Nanobody substitutions against a bacterial cupin

The site on this bacterial Cupin 2 conserved barrel domain protein posed a mixed chemical problem. Its strands and loops set acidic and basic side chains beside hydrophobic ones, so a nanobody had to cover nonpolar surface while accommodating the charges around it.

Target sequence: MQLQTGNLFSFEGTRGVDERIDMLVTGRHVNVERIVSMGHASPEGFWYDDSRAEWVVLLSGAAALEFEEDSMLHDMSPGDYVLIEPHCRHRVAWTHAEEPTVWLAIYCER

Starting nanobody: QLQLVESGGGLVQPGGSLRLSCEASGFTGSIDATYWYRQAPGKQRELVASIRIDGAPGMADSVKGRFTISRDNAKNTVYLQMNSLRPEDTAIYYCVTRAQIDHGDYDYWGKGTPVTVSS

Predicted structure:
């Protein structure tokens, strides 16, 4: 038996076109991911649409999510979470430009 | 040594369809996501679609309902199915794969595959 341990706030840089994504747990019906953003945002008019439910919590930093069905931005601070139902189209409106934003996301097939 | 090979572009009439492929080879790290960008002459590059290694897709409003992105993990290939093509879809389409190698994230760009939609 081998323990798998780590620290969600320990990561390398966030270069490139999008956020850093680390798969922490990969199961048949569940995935757990750590996502790190630094000023990343979805381009205008670009939306994610996943067949899985997503429970996501912001652990550090700051961000806002936008949902196609809601005209208001959903601001997030550390400790805030949201459950995104399947096919609920959403995007990242902004993430903090000067410090890393760390998310933990759990994807479930129901 | 990660290499991306786009294919499936070409000339098509308005209303037609094309299926672009992006095959990754020579890869020794982990893939985060794959993206399709397009760039028409004289215009800025735009993100058209994305798909994460776990299958979560994203799509631009400009192609919603017409384009579909999918992946075949066994072949390390991502597909962009383009239906109901319009002249404004004319562009060079680039496959971009974000991968984690050693201690960093790196973006790898294909050479592009041209798509022309005209009557």
């Amino acid at each position: 038996m081998q323990l798998q341990t780590g620290n969600l706030f320990s990561f390398e840089g966030t270069r490139g076109v999008d956020e850093r994504i680390d798969m922490l747990v990969t199961g048949r019906h569940v995935n757990v991911e750590r996502i790190v953003s630094m000023g990343h945002a979805s381009p205008e008019g670009f939306w994610y649409d996943d067949s899985r439910a997503e429970w996501v919590v912001l652990l550090s930093g700051a961000a806002a999510l936008e949902f196609e069905e809601d005209s208001m931005l959903h601001d997030m601070s550390p400790g805030d979470y949201v459950l995104i139902e399947p096919h609920c189209r959403h995007r990242v409106a902004w993430t903090h430009a000067e410090e890393p934003t760390v998310w933990l996301a759990i994807y479930c097939e129901r | 040594q990660l290499q991306l090979v786009e294919s499936g572009g070409g000339l098509v009439q308005p209303g037609g369809s094309l299926r672009l492929s992006c095959e990754a080879s020579g890869f020794t790290g982990s893939i985060d996501a794959t993206y399709w960008y397009r760039q028409a002459p004289g215009k800025q590059r735009e993100l058209v679609a994305s798909i994460r290694i776990d299958g979560a897709p994203g799509m631009a409003d400009s192609v919603k309902g017409r384009f579909t992105i999918s992946r075949d993990n066994a072949k390390n290939t991502v597909y962009l199915q383009m239906n109901s093509l319009r002249p404004e879809d004319t562009a060079i389409y680039y496959c971009v794969t974000r991968a984690q190698i050693d201690h960093g994230d790196y973006d790898y760009w294909g050479k592009g595959t041209p798509v022309t939609v005209s009557s």

All structures and effects here came from a predictive model, and real binding may differ. Residues were numbered sequentially along each chain, not by an antibody scheme. Each variant was compared with the reference, the best design up to that point.

The first variant was Pro57Thr, in CDR2, where proline made a backbone hydrogen bond with target Asp49. Predicted affinity rose, and this became the reference. Threonine made the same bond, so the contacts did not explain the gain, though removing the proline ring may have relaxed the backbone.

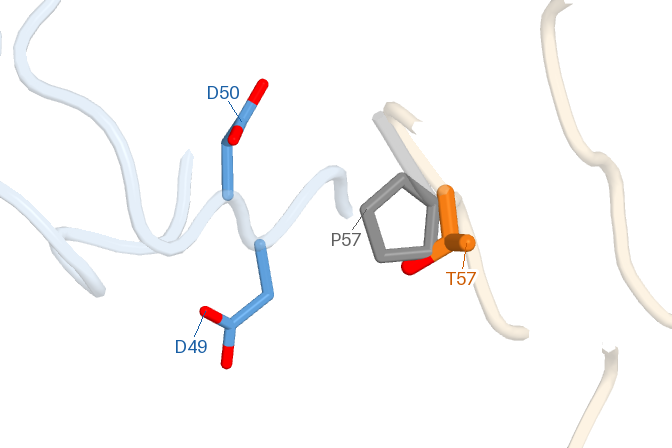
Pro57Thr, with the old side chain in gray, the new one in orange, and target Asp49 and Asp50 in blue. Here and below, any dashes link polar atoms that lie close in one sampled model; only those that persist from model to model count as bonds in the text.

Asp54Tyr replaced a CDR2 aspartate that formed a salt bridge with target Arg52 and lay near target Glu33. It gave a predicted gain and was kept. Tyrosine rested against target Met23, Thr26 and Asn31. Removing a negative charge beside the target glutamate probably outweighed the lost salt bridge.

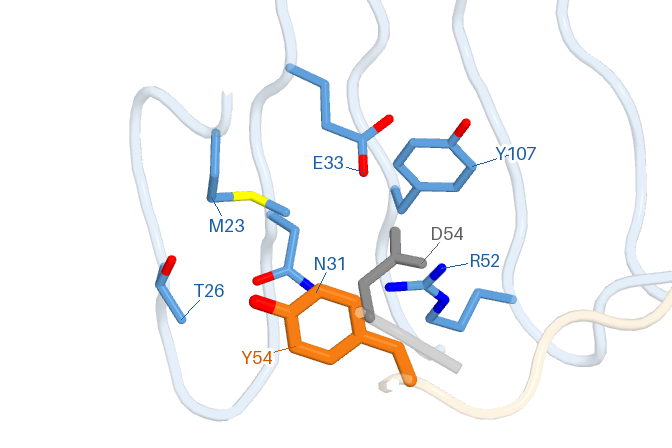
Asp54Tyr with target Met23, Thr26, Asn31, Glu33 and Arg52.

Tyr35Thr + Arg52Thr + Arg98Ser changed all three CDRs. Tyr35 had touched target Val17 and Asp18, binder Arg52 had met target Ile21 and Glu33, and Arg98 had hydrogen-bonded to the target backbone at Asp18 and Glu19. Predicted affinity fell sharply. No reliable pose emerged, perhaps because the short side chains could not reach these partners, but no single substitution could be blamed.

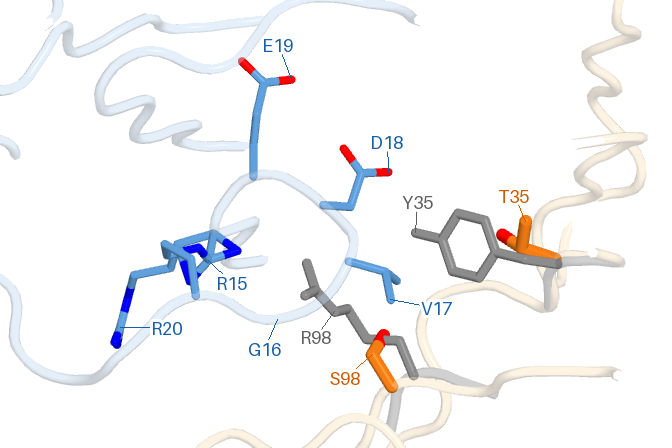
Arg98Ser and Tyr35Thr, overlaid on the earlier pose, with target Arg15 through Arg20.

Arg52Lys exchanged the CDR2 arginine that lay against target Ile21 and paired with target Glu33. The result was a predicted loss, so arginine stayed. Lysine preserved the salt bridge but not the packing, suggesting that charge alone was insufficient here.

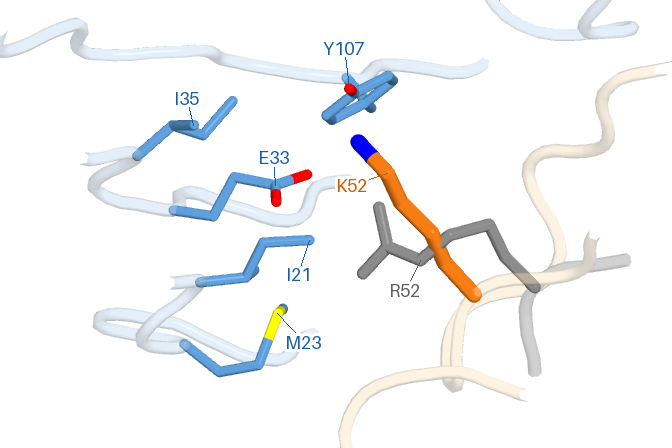
Binder Arg52Lys with target Ile21, Met23, Glu33, Ile35 and Tyr107.

Tyr54Ser removed the ring that touched target Met23, Thr26 and Asn31. Predicted affinity held about level, and tyrosine remained in the reference. Serine still touched target Met23 and hydrogen-bonded to target Glu33, while its backbone bonded to target Arg52. That two such different neutral residues performed alike pointed to charge removal as the source of the earlier gain.

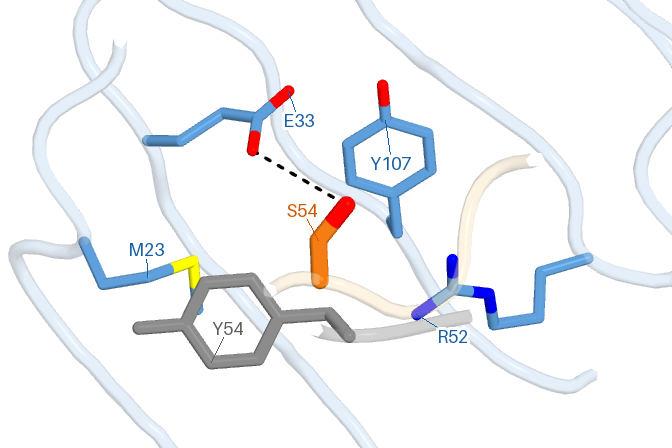
Tyr54Ser, with the old binder overlaid on the new pose, near target Met23, Glu33, Arg52 and Tyr107.

Tyr35Val altered the CDR1 tyrosine that packed against target Val17 and Asp18 and hydrogen-bonded to the latter. A large predicted loss ruled it out. Valine made no consistent contact, and binder Tyr37 and Val96 also lost touch with target Val17. The aromatic ring may have supported the surrounding surface as well as making contacts of its own.

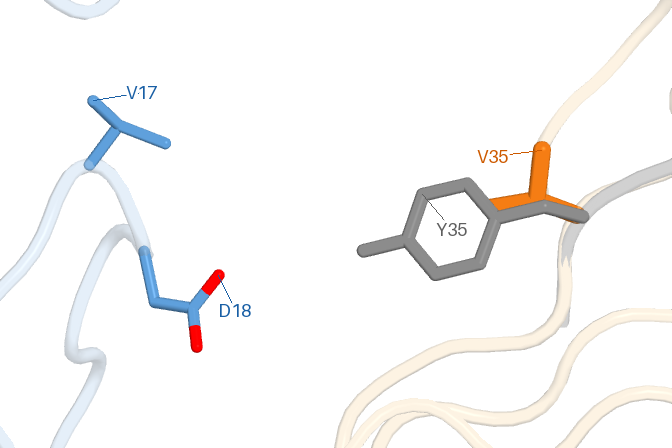
Tyr35Val with target Val17 and Asp18.

Gly58Asn added a side chain in CDR2, where glycine only grazed target Phe46, Trp47 and Tyr48. It was expected to hurt binding badly and was dropped. The nanobody could no longer be placed with confidence. Because binder residues 57 and 59 both paired with the target backbone, there was probably little room for a side chain between them.

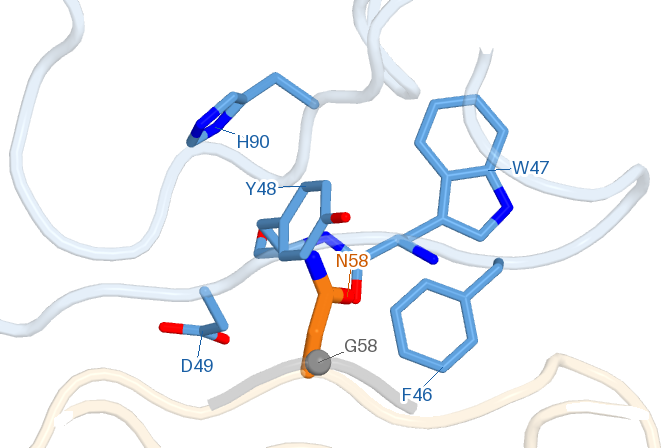
Gly58Asn, overlaid on the earlier pose, with target Phe46, Trp47, Tyr48 and Asp49.

Gly104Val changed a CDR3 residue that had no persistent target contact. Predicted affinity rose, and valine was carried forward. It made no stable contact either, although binder Arg98 gained a hydrogen bond to the backbone of target Arg15 and binder Tyr54 left target Asn31. The cause was unclear, with a less flexible loop one possibility.

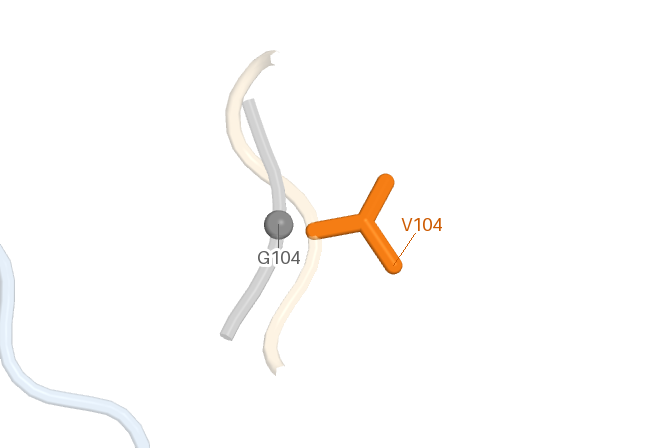
Gly104Val, with no target residue close enough to draw.

Gly29Asp placed a charge at a CDR1 position that did not engage the target. Predicted affinity was essentially unchanged, and the reference stood. Aspartate likewise found no partner, consistent with a position outside the interface.

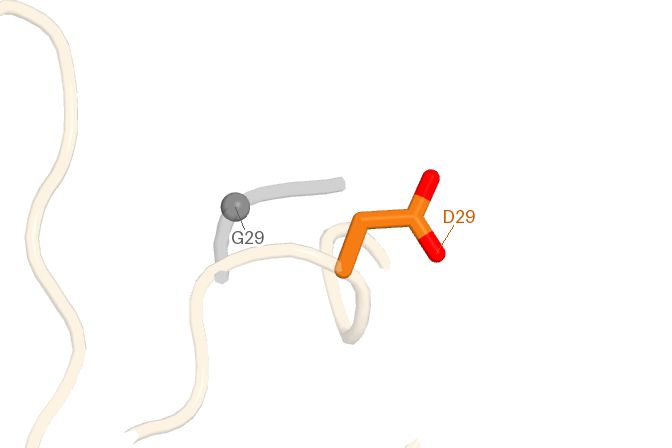
Gly29Asp, with the old binder overlaid on the new pose and no target residue near enough to show.

Thr57Leu revisited the residue whose backbone paired with target Asp49. It was expected to make little difference, and threonine was retained. Leucine kept the bond, suggesting that the backbone mattered more here than the choice between these side chains.

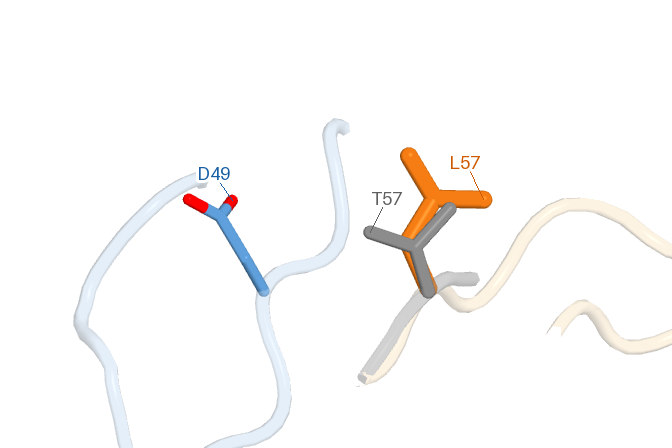
Thr57Leu with target Asp49.

Arg52His + Tyr54Ser + Met59Tyr combined three CDR2 substitutions. Binder Arg52 had contacted target Ile21 and Glu33, Tyr54 had touched target Met23 and Thr26, and Met59 had paired backbones with target Trp47. Together they produced a predicted gain and became the reference.

His52 packed against target Ile21 and Tyr48, Ser54 lay against target Met23 and Tyr107, and both hydrogen-bonded to target Glu33. Tyr59 kept the backbone bond. Binder Asp32 and Ile53 reached target Ile21 and Met23, respectively, while binder Tyr35 lost its contacts with target Val17 and Asp18. The shorter residues at 52 and 54 may have let CDR2 settle closer, but the credit belonged to the set.

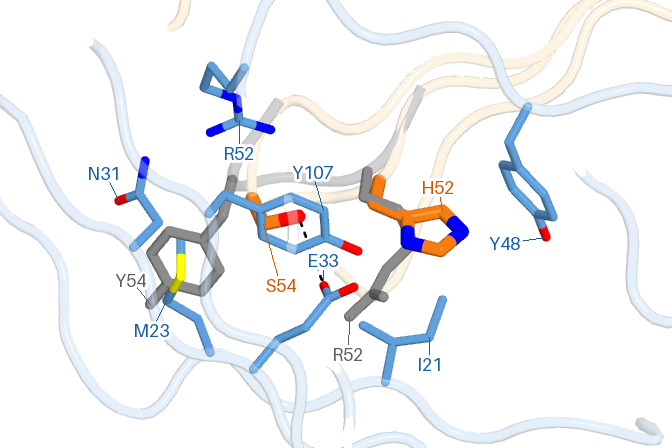
Tyr54Ser and Arg52His, with the old binder overlaid on the new pose, near target Ile21, Met23, Glu33, Tyr48 and Tyr107.

His52Val replaced the ring that touched target Ile21 and Tyr48 and bonded to target Glu33. Predicted affinity fell steeply, and histidine stayed. Valine retained only the Ile21 contact, and binder Ser54 lost its packing against target Met23 and Glu33. Taken with the lysine result, this suggested that the position needed both packing and a polar group for the glutamate.

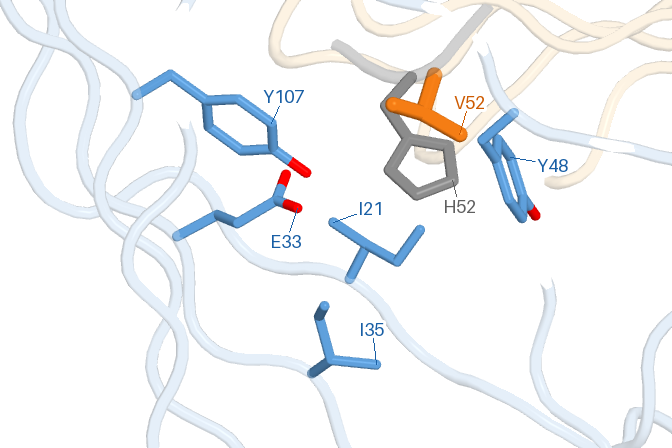
His52Val with target Ile21, Glu33, Ile35, Tyr48 and Tyr107.

Arg98Tyr changed a CDR3 arginine that now touched target Val17, formed a salt bridge with target Asp18 and bonded to the backbone of target Glu19. The variant showed a predicted loss and was set aside. Tyrosine packed against target Arg15 and Asp18 and hydrogen-bonded to the latter, while binder His103 and Asp105 lost contacts with target Arg20. A neutral ring seemed an incomplete substitute for a charged, branched hydrogen-bond donor.

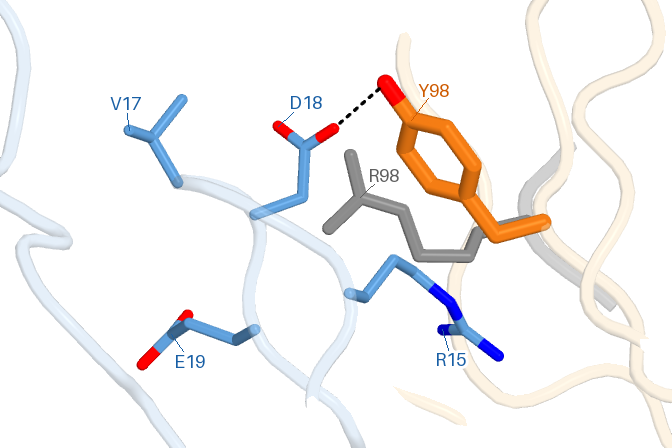
Arg98Tyr with target Arg15, Val17, Asp18 and Glu19.

Next came His52Phe + Tyr59Val + His103Tyr. His52 had engaged target Ile21, Glu33 and Tyr48, while the backbones of Tyr59 and of His103 in CDR3 had bonded to target Trp47 and Arg20, respectively. The predicted loss was large, and none was kept. No dependable pose was available to explain it. Phenylalanine's inability to hydrogen-bond to target Glu33 may have contributed, but its effect was not isolated.

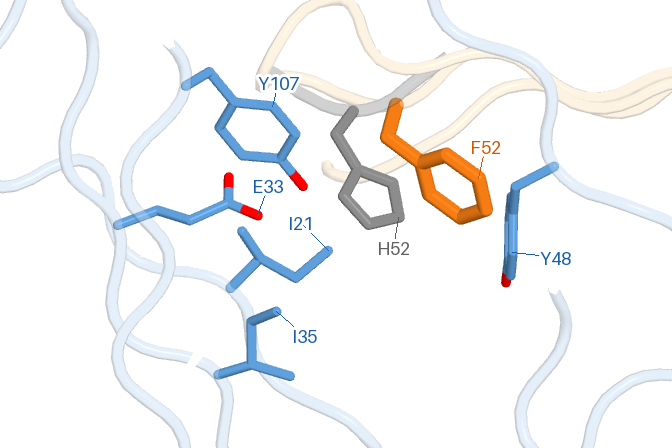
His52Phe with target Ile21, Glu33, Ile35, Tyr48 and Tyr107.

Ser54Lys + Thr57Arg + Tyr59Met altered the serine beside target Met23, Glu33 and Tyr107, along with the residues paired with target Asp49 and Trp47. Predicted affinity fell far below that of the reference. Both backbone pairings survived, but Lys54 lost the hydrogen bond to target Glu33 and formed no salt bridge in its place. Binder Asp32 and His52 came away from target Ile21, although binder Tyr35 regained its earlier contacts. The long basic side chains may have disturbed the close fit of CDR2, though the three effects could not be separated.

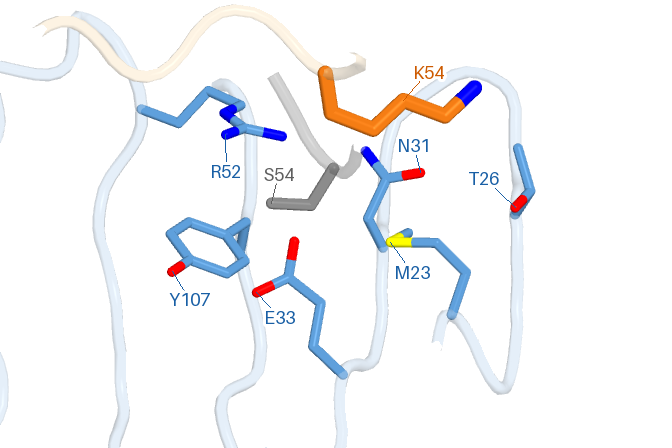
Ser54Lys with target Met23, Glu33, Arg52 and Tyr107.

Asp105Pro replaced a CDR3 aspartate that touched target Val17 and formed a salt bridge with target Arg20. Little changed in predicted affinity, so aspartate stayed. Proline packed against target Thr14, Val17 and Arg20, which may have offset the lost charge pair.

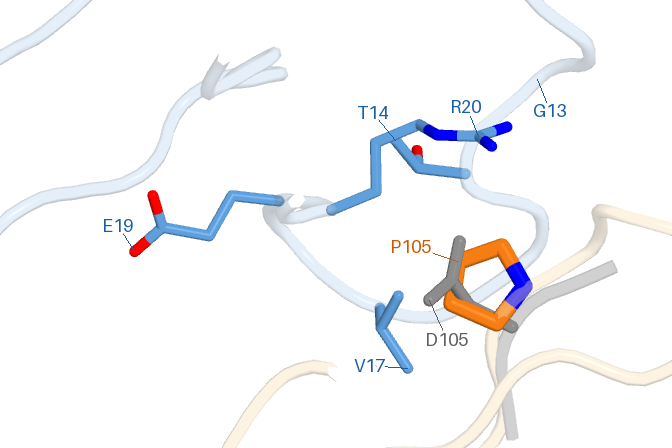
Asp105Pro with target Thr14, Val17, Glu19 and Arg20.

Gly58Ile put a branched hydrophobic residue where glycine brushed target Phe46 through Asp49. It was expected to hurt binding severely and was rejected. As with asparagine, no trustworthy pose resulted. Similar losses with polar and nonpolar replacements suggested a need for glycine's small size or backbone freedom.

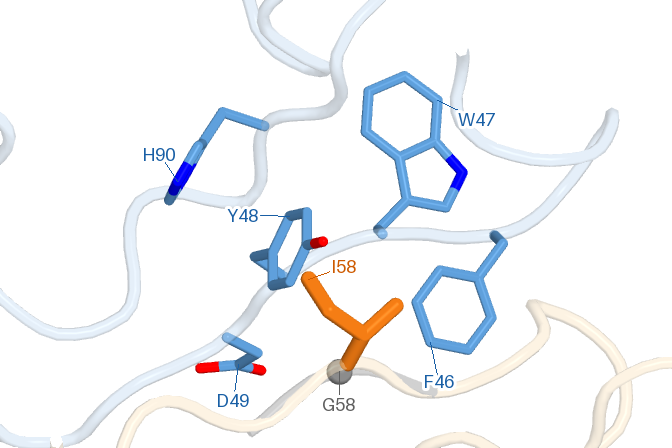
Gly58Ile, overlaid on the earlier pose, with target Phe46, Trp47, Tyr48 and Asp49.

His52Leu + Arg98Ile + Val104Gln changed the histidine at target Ile21, Glu33 and Tyr48, the arginine at target Val17 through Glu19, and a valine that skimmed target Arg15. A large predicted loss left the reference in place. Leu52 kept the packing but not the bond to target Glu33, Ile98 touched only target Arg15, and Gln104 had no lasting contact. Removing polar partners from target Glu33 and Asp18 was a plausible cause, though the share of each substitution was unknown.

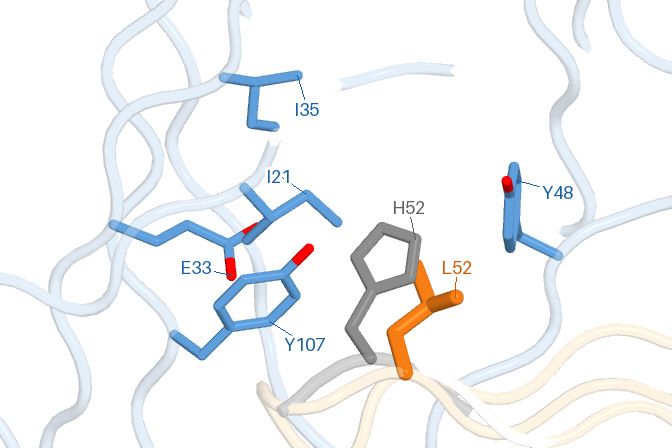
His52Leu with target Ile21, Glu33, Ile35, Tyr48 and Tyr107.

The best design overall carried Arg52His + Asp54Ser + Pro57Thr + Met59Tyr + Gly104Val relative to the start. Its predicted affinity was far higher, and its interface was modelled with confidence.

Final nanobody: QLQLVESGGGLVQPGGSLRLSCEASGFTGSIDATYWYRQAPGKQRELVASIHISGATGYADSVKGRFTISRDNAKNTVYLQMNSLRPEDTAIYYCVTRAQIDHVDYDYWGKGTPVTVSS

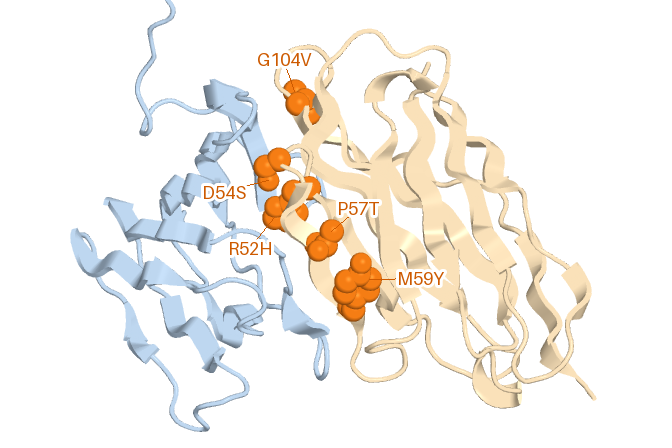
The final complex, with the target in pale blue, the nanobody in pale orange and side chains that differ from the start as orange spheres.

The predictions favored a binder whose CDR2 lay close against the target, with residues 57 and 59 pairing with the backbone of target Asp49 and Trp47 and a glycine between them. Threonine or leucine suited position 57 better than proline. Binder position 52 did best with a side chain that both packed against target Ile21 and offered a polar partner to target Glu33, as histidine did alongside Ser54 and Tyr59. Position 54 favored a neutral residue, either serine or tyrosine.

Outside CDR2, the predictions favored Arg98 facing target Asp18 and Glu19, tyrosine over valine at 35, and valine over glycine at 104, while the salt bridge from Asp105 was replaceable. Framework Leu47, Asp61 and Lys64 and CDR3 Gln100 also lined the interface but were never varied. The changes to avoid, by these predictions, were a side chain at 58, an acid at 54, a purely hydrophobic residue at 52, a small residue at 35 and removal of the arginine at 98.